# Substitutions in a nanobody directed at a DUF6398 protein

The target is a DUF6398 domain-containing protein from Pseudomonadota.

Target sequence: MPQRIPKAMAEKFAAITTLTDAFCDEKLNDEYREMIHQVVGALARKRPSPLLRGTEKVWAAGAVHAVGRINFLDDPSHVNTD

Starting nanobody, numbered sequentially along the chain: QVQLQESGGGLVQAGGSLRLSCAVSGITFSKATMYWYRQAPGKQRELVAIIYRYGWIFYADSAKGRFTISRDNTKNTVYLQMDNLKPEDTAVYYCNARAGLDQYWGQGTQVTVSS

Structure prediction before any mutation:
Amino acid sequence: MPQRIPKAMAEKFAAITTLTDAFCDEKLNDEYREMIHQVVGALARKRPSPLLRGTEKVWAAGAVHAVGRINFLDDPSHVNTD
Amino acid sequence: QVQLQESGGGLVQAGGSLRLSCAVSGITFSKATMYWYRQAPGKQRELVAIIYRYGWIFYADSAKGRFTISRDNTKNTVYLQMDNLKPEDTAVYYCNARAGLDQYWGQGTQVTVSS
Repeated sequence: MPQRIPKAMAEKFAAITTLTDAFCDEKLNDEYREMIHQVVGALARKRPSPLLRGTEKVWAAGAVHAVGRINFLDDPSHVNTD
Repeated sequence: QVQLQESGGGLVQAGGSLRLSCAVSGITFSKATMYWYRQAPGKQRELVAIIYRYGWIFYADSAKGRFTISRDNTKNTVYLQMDNLKPEDTAVYYCNARAGLDQYWGQGTQVTVSS
């Protein structure tokens, strides 16, 4: 489910998650998509949000990488990377 | 070729309603994130609403409770139902689509709300 996203961050959140959605369609799956949305949502809610700096492309890559590493630690036999 | 075609704008009295449509071709609409923006004379363009492919919706404060965004993937169309319109809603309304790295804009449709 969509999390509460601050008004000021809505455009950045949508831009980042639209990119990670496209990556998940091609390289990952819906479980990763949801985890990435949670990570980016958490960043958007920080005060100040680090998402205010940097590009959506860099943030999308970082979010995918971060979720990939978390899943690797939980299930090292099931790794899906770039 | 990607095309976004807005329609449904016009002149309406305060308190009235309009329904904007944006028909999209040339991309996989079901995977696009769709936006409505508006730009009033002398002001910067502002976000009105967002709808994600899976139905998550965001409204700007100016739109909450009065505007409803929706999409119909079988018609490749996003809608903005605007109720209880006020003169400050007068603007050119723009449809925008994001698909991966790509972003596409419509031509805009004028909405004019008289008092």

All structures and effects described here come from computational prediction, and no binding has been measured.

## Y35W

Y35W, in CDR1, is predicted to strengthen binding and becomes the current lead. The binder's Tyr35 rests against target Ala14, while Trp35 also reaches Glu11 and Ala15. Alanines leave room on a helix surface, which the broader indole ring probably fills better. Elsewhere, binder Tyr54 gains a hydrogen bond to target Asp21, and binder Arg98 loses its salt bridge to Glu56.

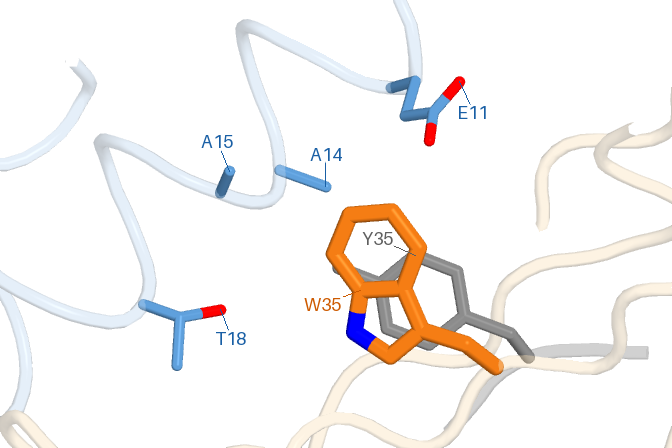
Y35W beside target Glu11, Ala14, Ala15 and Thr18, with the old side chain in gray, the new one in orange and target residues in blue. Each close-up shows one of several predicted models, with close polar atoms joined by dashes; a bond that most other predictions lack is treated as absent in the text.

## T33S

Predicted binding weakens with T33S, so the lead keeps its threonine. Thr33 in CDR1 both hydrogen-bonds to target Thr18 and packs against it. The serine variant cannot be placed reliably on the target. Serine retains the hydroxyl, which suggests that the missing methyl group supplies packing or holds the hydroxyl in position.

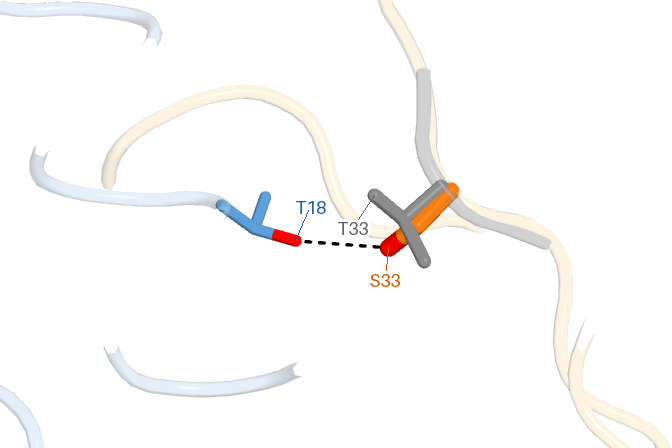
T33S next to target Thr18.

## I50V/Y54M/W56F/L101A

This variant is predicted to weaken binding sharply and is dropped. In the lead's CDR2, Ile50 touches target Ala14, Tyr54 hydrogen-bonds to Asp21 and Arg33, and Trp56 lies against Met1, Pro2 and His37. Leu101 in CDR3 meets target Lys57. The substitutions trim side chains and remove a hydroxyl, but with no dependable bound structure the loss cannot be traced to any one of them.

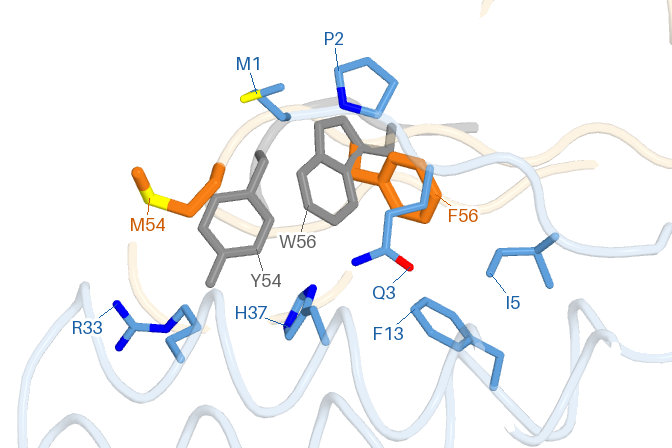
W56F and Y54M with target residues including Met1, Pro2, Arg33 and His37.

## W35L/R53H/F58Q/G100S

A large drop in predicted binding rules out W35L/R53H/F58Q/G100S. The binder gives up the Trp35 ring, the salt bridge from Arg53 to target Asp25, and the packing of Phe58 on target Ile5 and Ala10. Its Gly100 only grazes the target to begin with. The variant's placement is uncertain, though losing nonpolar surface and a charge pair together is a plausible cause.

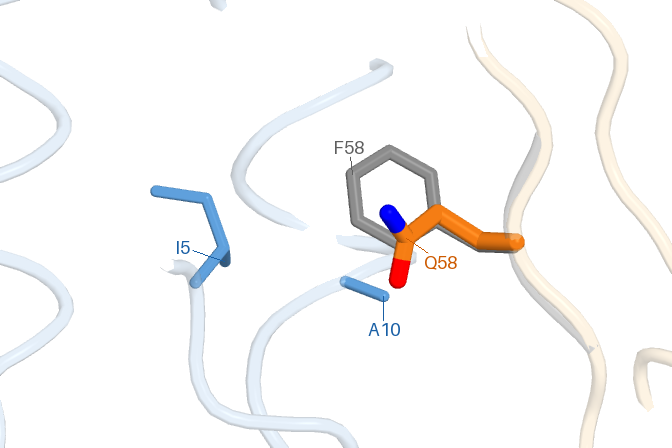
F58Q near target Ile5 and Ala10, with the variant laid onto the earlier design's pose.

## W35S/R53N/Y54K/W56I

These substitutions are also predicted to weaken binding greatly, and the lead stands. No trustworthy complex emerges. Binder Ser35 is presumably too small to cover the target's Glu11, Ala14 and Ala15, and neutral Asn53 cannot form a salt bridge with Asp25. The aromatic rings at binder positions 54 and 56 disappear too, so the individual effects are unresolved.

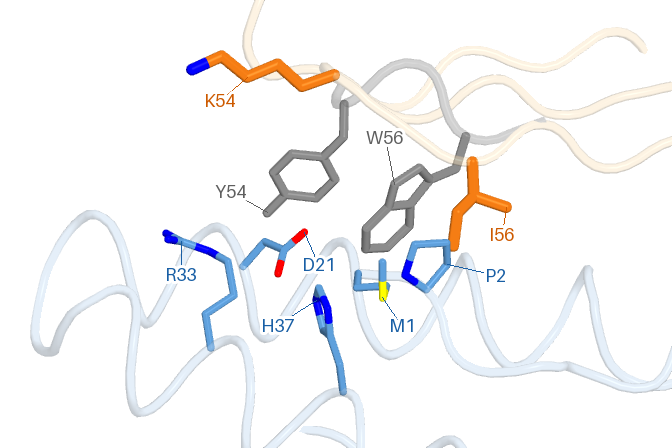
Y54K and W56I near target Met1, Pro2, Asp21, Arg33 and His37, with the variant laid onto the earlier design's pose.

## Y52R/Y54Q

Y52R/Y54Q is predicted to strengthen binding and takes over as the lead. Binder Tyr52 packs against target Phe13 and Ala14 and hydrogen-bonds to Thr17 and the Ala14 backbone. Arg52 keeps the Thr17 bond, adds one to His37, touches Met1 and forms a salt bridge with Asp21. Gln54 holds no consistent contact, so Arg52 appears to take over Asp21 and His37 from Tyr54. Binder Lys31 also settles against target Asp25. Neither substitution is tested alone.

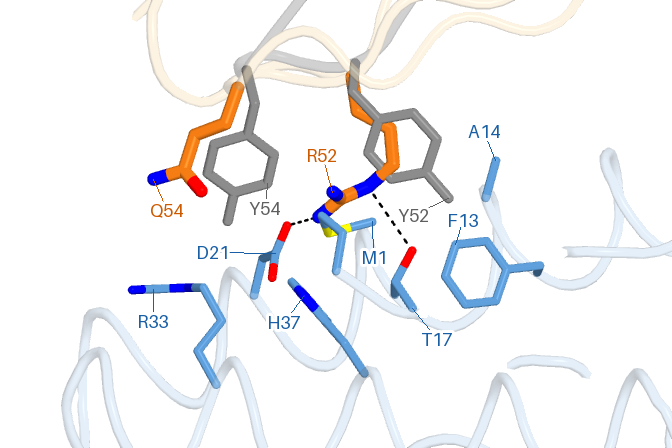
Y52R and Y54Q among target residues including Phe13, Ala14, Thr17, Asp21 and His37.

## R53H

On its own, R53H is predicted to weaken binding severely and is discarded. The lead's Arg53 forms salt bridges with target Asp21 and Asp25, despite lying near the positive Arg33. The histidine variant has no well-defined bound position. Histidine is shorter and mostly uncharged at neutral pH, so it likely cannot serve these aspartates.

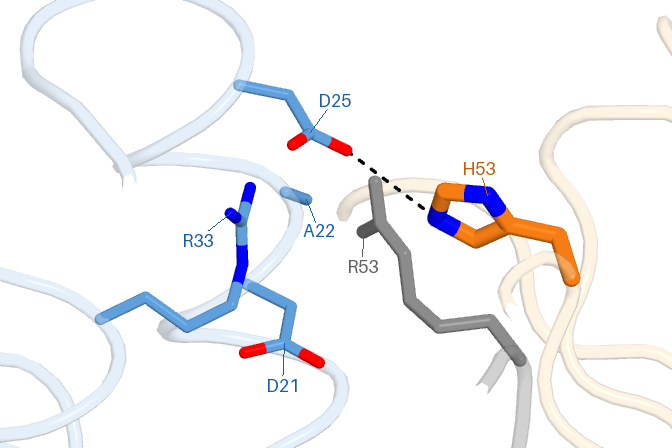
R53H with target Asp21, Ala22, Asp25 and Arg33.

## K31A

The prediction for K31A is weaker binding, and Lys31 stays. This CDR1 lysine lies against target Asp25, whereas alanine makes no lasting contact. Binder Arg52 also slips off target Met1. A long, positive side chain seems useful beside this acidic stretch of helix.

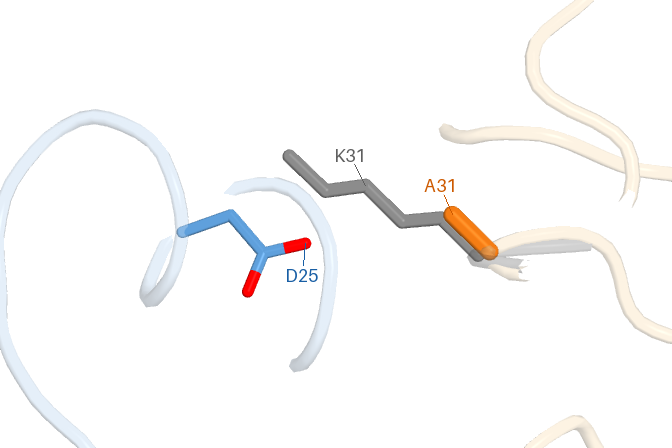
K31A beside target Asp25.

## W56D/A99V/L101F

W56D/A99V/L101F becomes the current lead, as it is predicted to strengthen binding. Binder Trp56 covers target Met1, Ile5, Ala10 and Phe13, while Asp56 retains only Met1. In CDR3, Val99 brushes target Thr18, and Phe101 meets Leu19 and Lys57 just as leucine does. Binder Arg52 trades its Asp21 salt bridge for packing on Phe13 and Ala14, and Ile50 gains contact with Glu11. Removing the bulky tryptophan may let CDR2 settle differently, but the contacts do not clearly explain the gain.

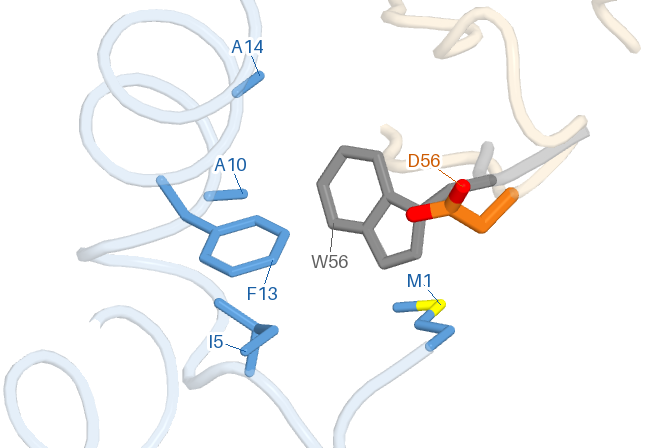
W56D with target Met1, Ile5, Ala10, Phe13 and Ala14.

## R52P/D56E/G100K

Predicted binding falls steeply for R52P/D56E/G100K, which is not kept. Binder Pro52 loses arginine's packing on target Phe13 and Ala14 and its hydrogen bonds to Thr17 and His37. Proline may also distort CDR2, where Gln54 loses contacts and Glu56 only skims target Arg4 and Ile5. Binder Lys100 touches Ala22 and gains a salt bridge to target Glu26, evidently too little to compensate.

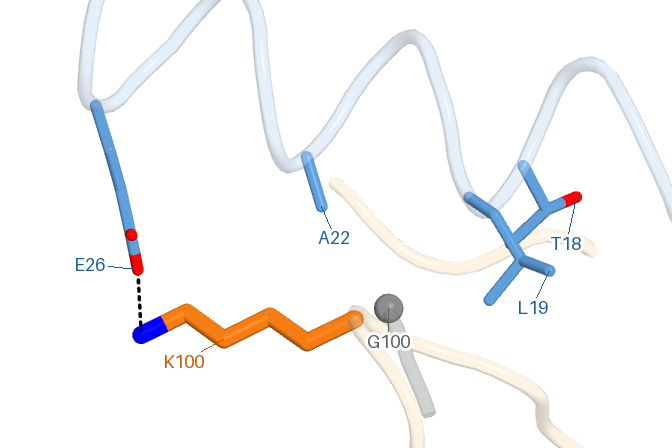
G100K near target Thr18, Leu19, Ala22 and Glu26.

## I50F/D56L/G100D/F101H

This combination is predicted to weaken binding markedly, leaving the lead unchanged. Binder Asp100 puts a negative charge near target Glu26, a likely repulsion. His101 leaves target Leu19 and Lys57 for Ala22, Phe23 and a hydrogen bond to Glu26. In CDR2, Phe50 exchanges target Glu11 for Ala10, and Leu56 finds no stable partner. Binder Lys31 also loses a salt bridge to Asp25, so several changes could contribute.

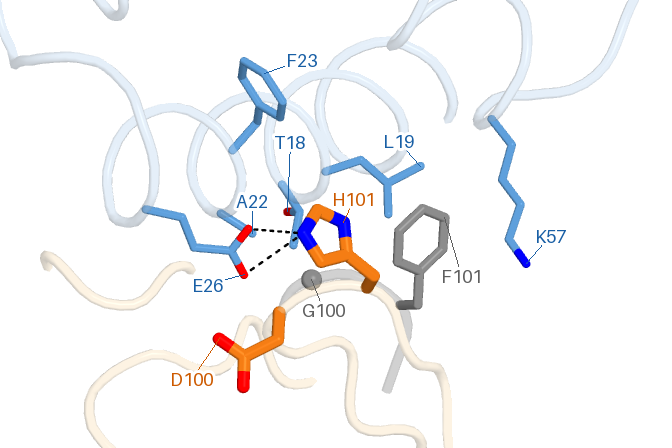
F101H and G100D with target residues including Leu19, Ala22, Phe23, Glu26 and Lys57.

## R52L/F58Y/Y59D/F101M

Binding is predicted to strengthen with R52L/F58Y/Y59D/F101M, and the variant replaces the lead. Binder Tyr58 preserves phenylalanine's packing on target Ile5, Ala10 and Phe13 and adds a hydrogen bond to the Gln3 backbone. Binder Asp59 bonds through its own backbone to target Lys7, which Tyr59 scarcely reaches. Leu52 keeps only the Ala14 contact, but neighboring Arg53 forms a salt bridge with target Asp21. Met101 stays on target Leu19 and Lys57. Better anchoring near the target's N-terminus may outweigh the lost Arg52 hydrogen bonds, although no substitution is isolated.

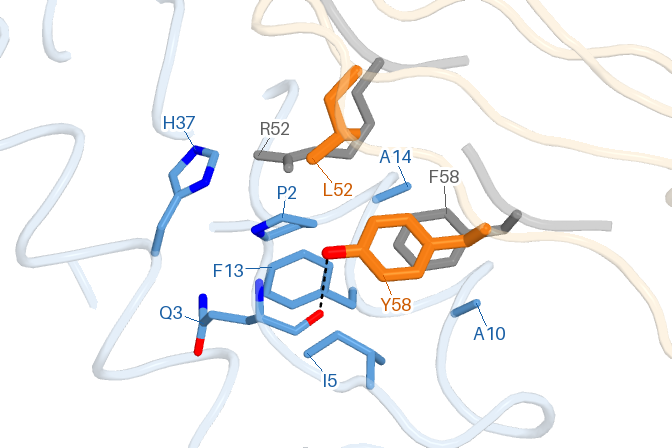
F58Y and R52L with target residues including Gln3, Ile5, Ala10, Phe13 and Ala14.

## R53Y

R53Y is predicted to weaken binding, so arginine remains. Binder Tyr53 still packs on target Asp21 and hydrogen-bonds to Asp25 and Arg33. It avoids the like-charge approach to Arg33 but forfeits the salt bridges, and binder Leu52 and Tyr58 lose some packing. Taken with R53H, this suggests that pairing with the aspartates is worth the nearby repulsion.

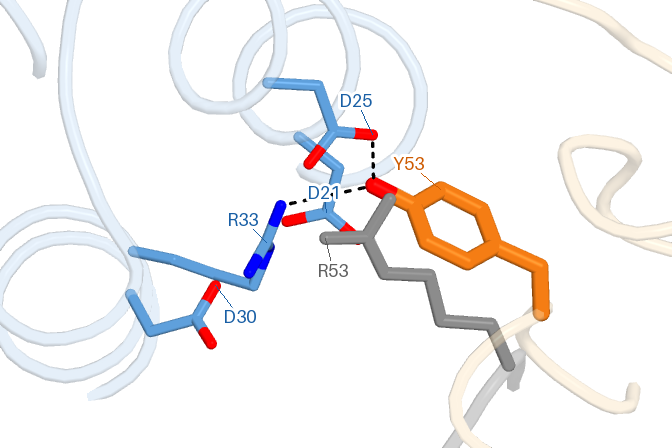
R53Y with target Asp21, Asp25, Asp30 and Arg33.

## D56W/Y58F/D59Y/M101I

The model predicts much weaker binding for D56W/Y58F/D59Y/M101I, and it is set aside. Binder Trp56 spreads over target Pro2, Ile5, Ala10 and Phe13, while Phe58 shifts to Lys7 and Ala10 and lacks the hydroxyl for bonding to Gln3. Tyr59 loses the backbone bond to target Lys7, and Ile101 retains Leu19 but not Lys57. The rings at 56 and 58 may compete for one patch, so tryptophan's extra packing need not be a net gain.

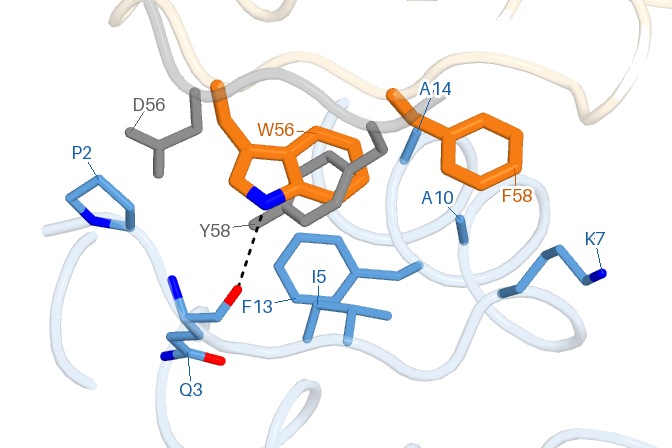
Y58F and D56W with target residues including Pro2, Gln3, Ile5, Lys7, Ala10 and Phe13.

## L52F/D56A/Y58K/D59L

L52F/D56A/Y58K/D59L is predicted to weaken binding substantially and goes no further. Every changed binder position touches the target in the lead: Leu52 at Ala14, Asp56 at Pro2, Tyr58 across the Ile5 patch and Asp59 at Lys7. The variant's docking is too uncertain to read. Lysine seems a poor match for the nonpolar patch, and removing the aspartates may disfavor approach to the target's basic N-terminal region.

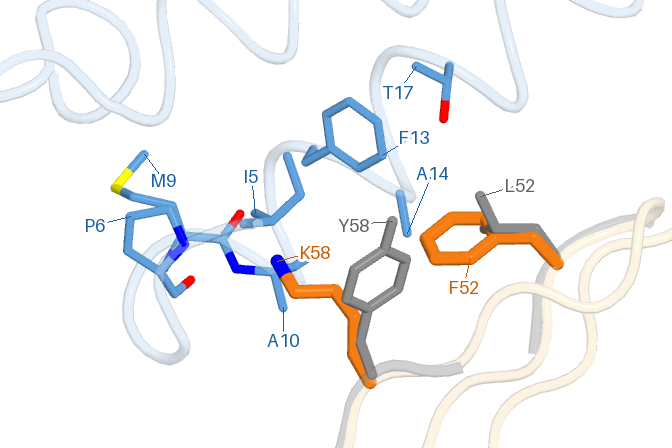
Y58K and L52F near target residues including Ile5, Ala10, Phe13 and Ala14, with the variant laid onto the earlier design's pose.

## Q54Y/D56W

Restoring these starting residues is predicted to weaken binding strongly, and the lead is retained. Binder Tyr54 hydrogen-bonds to target Arg33 and packs on Arg33 and His37, which glutamine hardly touches. Trp56 contacts Met1 in place of Pro2. However, the bonds from binder Lys31 to Asp25 and from framework Tyr37 to Glu11 are lost, as is Ile50's packing on Ala10. The larger rings may pull the binder out of register along the helix.

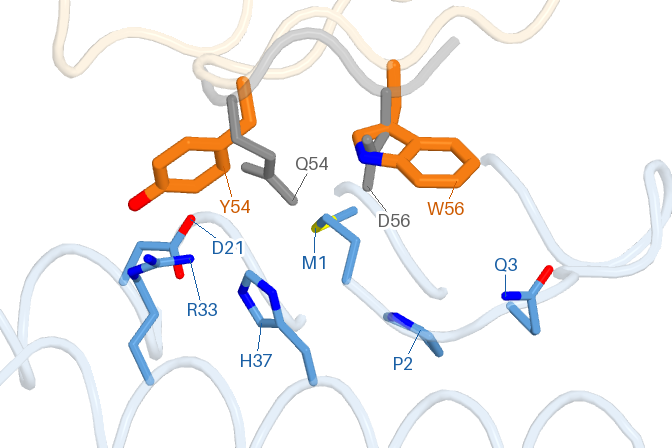
Q54Y and D56W with target residues including Met1, Pro2, Arg33 and His37.

## W35N/D56L

With W35N/D56L, predicted binding is far weaker, and neither substitution is adopted. Binder Asn35 loses tryptophan's hold on target Glu11, Ala14 and Ala15. Leu56 still touches Pro2, but binder Asp59 no longer bonds to Lys7. The vacated space at position 35 is the most evident cause, though the lost charge at 56 may contribute.

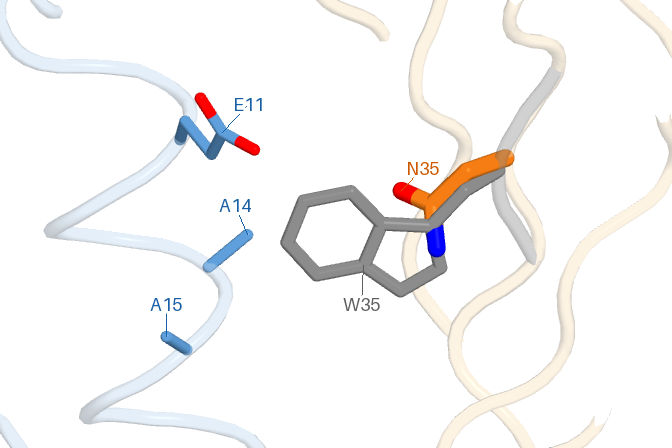
W35N facing target Glu11, Ala14 and Ala15.

## W35F/Y58D

W35F/Y58D is predicted to weaken binding and is not carried forward. Binder Phe35 reaches only target Ala14, much like the original tyrosine. Asp58 gains a salt bridge with target Arg4 and a backbone hydrogen bond with Gln3, but abandons Ile5, Ala10 and Phe13. Binder Thr33 loses its packing on Thr18, and Asp59 its bond to Lys7. The new charge pair apparently does not repay these losses.

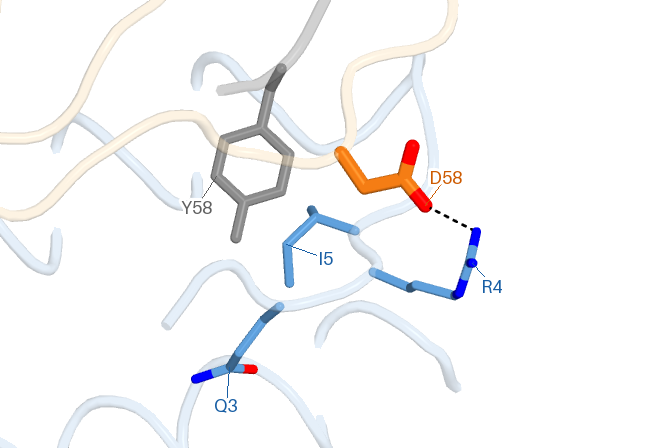
Y58D with target Gln3, Arg4 and Ile5, with the old binder laid onto the new pose.

## The final design

The best design overall is the R52L/F58Y/Y59D/F101M variant, which differs from the start by Y35W/Y52L/Y54Q/W56D/F58Y/Y59D/A99V/L101M. It is predicted to bind far more strongly than the starting nanobody, and its interface is modelled with confidence.

Final sequence: QVQLQESGGGLVQAGGSLRLSCAVSGITFSKATMWWYRQAPGKQRELVAIILRQGDIYDADSAKGRFTISRDNTKNTVYLQMDNLKPEDTAVYYCNARVGMDQYWGQGTQVTVSS

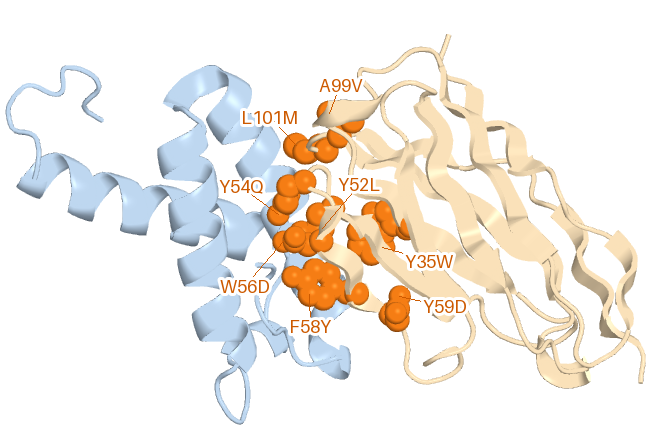
The final complex, with the target in pale blue, the binder in pale orange and side chains that differ from the start as orange spheres.

## What this target wants from a binder

The predictions favor a binder that follows the target's helix from Lys7 to Asp25. Single substitutions give the clearest support to tryptophan at binder position 35 over the alanine-rich face, threonine at 33 against Thr18, and the positive Lys31 and Arg53 at the acidic end. Binder Ile50 and Leu52 add nonpolar packing around Ala14, and Tyr37 hydrogen-bonds to Glu11.

Combined substitutions suggest the rest. Tyrosine at binder position 58 both covers target Ile5, Ala10 and Phe13 and bonds to the Gln3 backbone, with Asp59 alongside at Lys7. Position 101 suits a hydrophobic side chain that reaches target Leu19 and Lys57.

The predictions disfavor smaller side chains at binder positions 33 and 35 and loss of positive charge at 31 or 53. More tentatively, they argue against proline at 52, a charged residue at 58, an acid at 100, and tryptophan at 56, whose added contacts can coincide with losses elsewhere.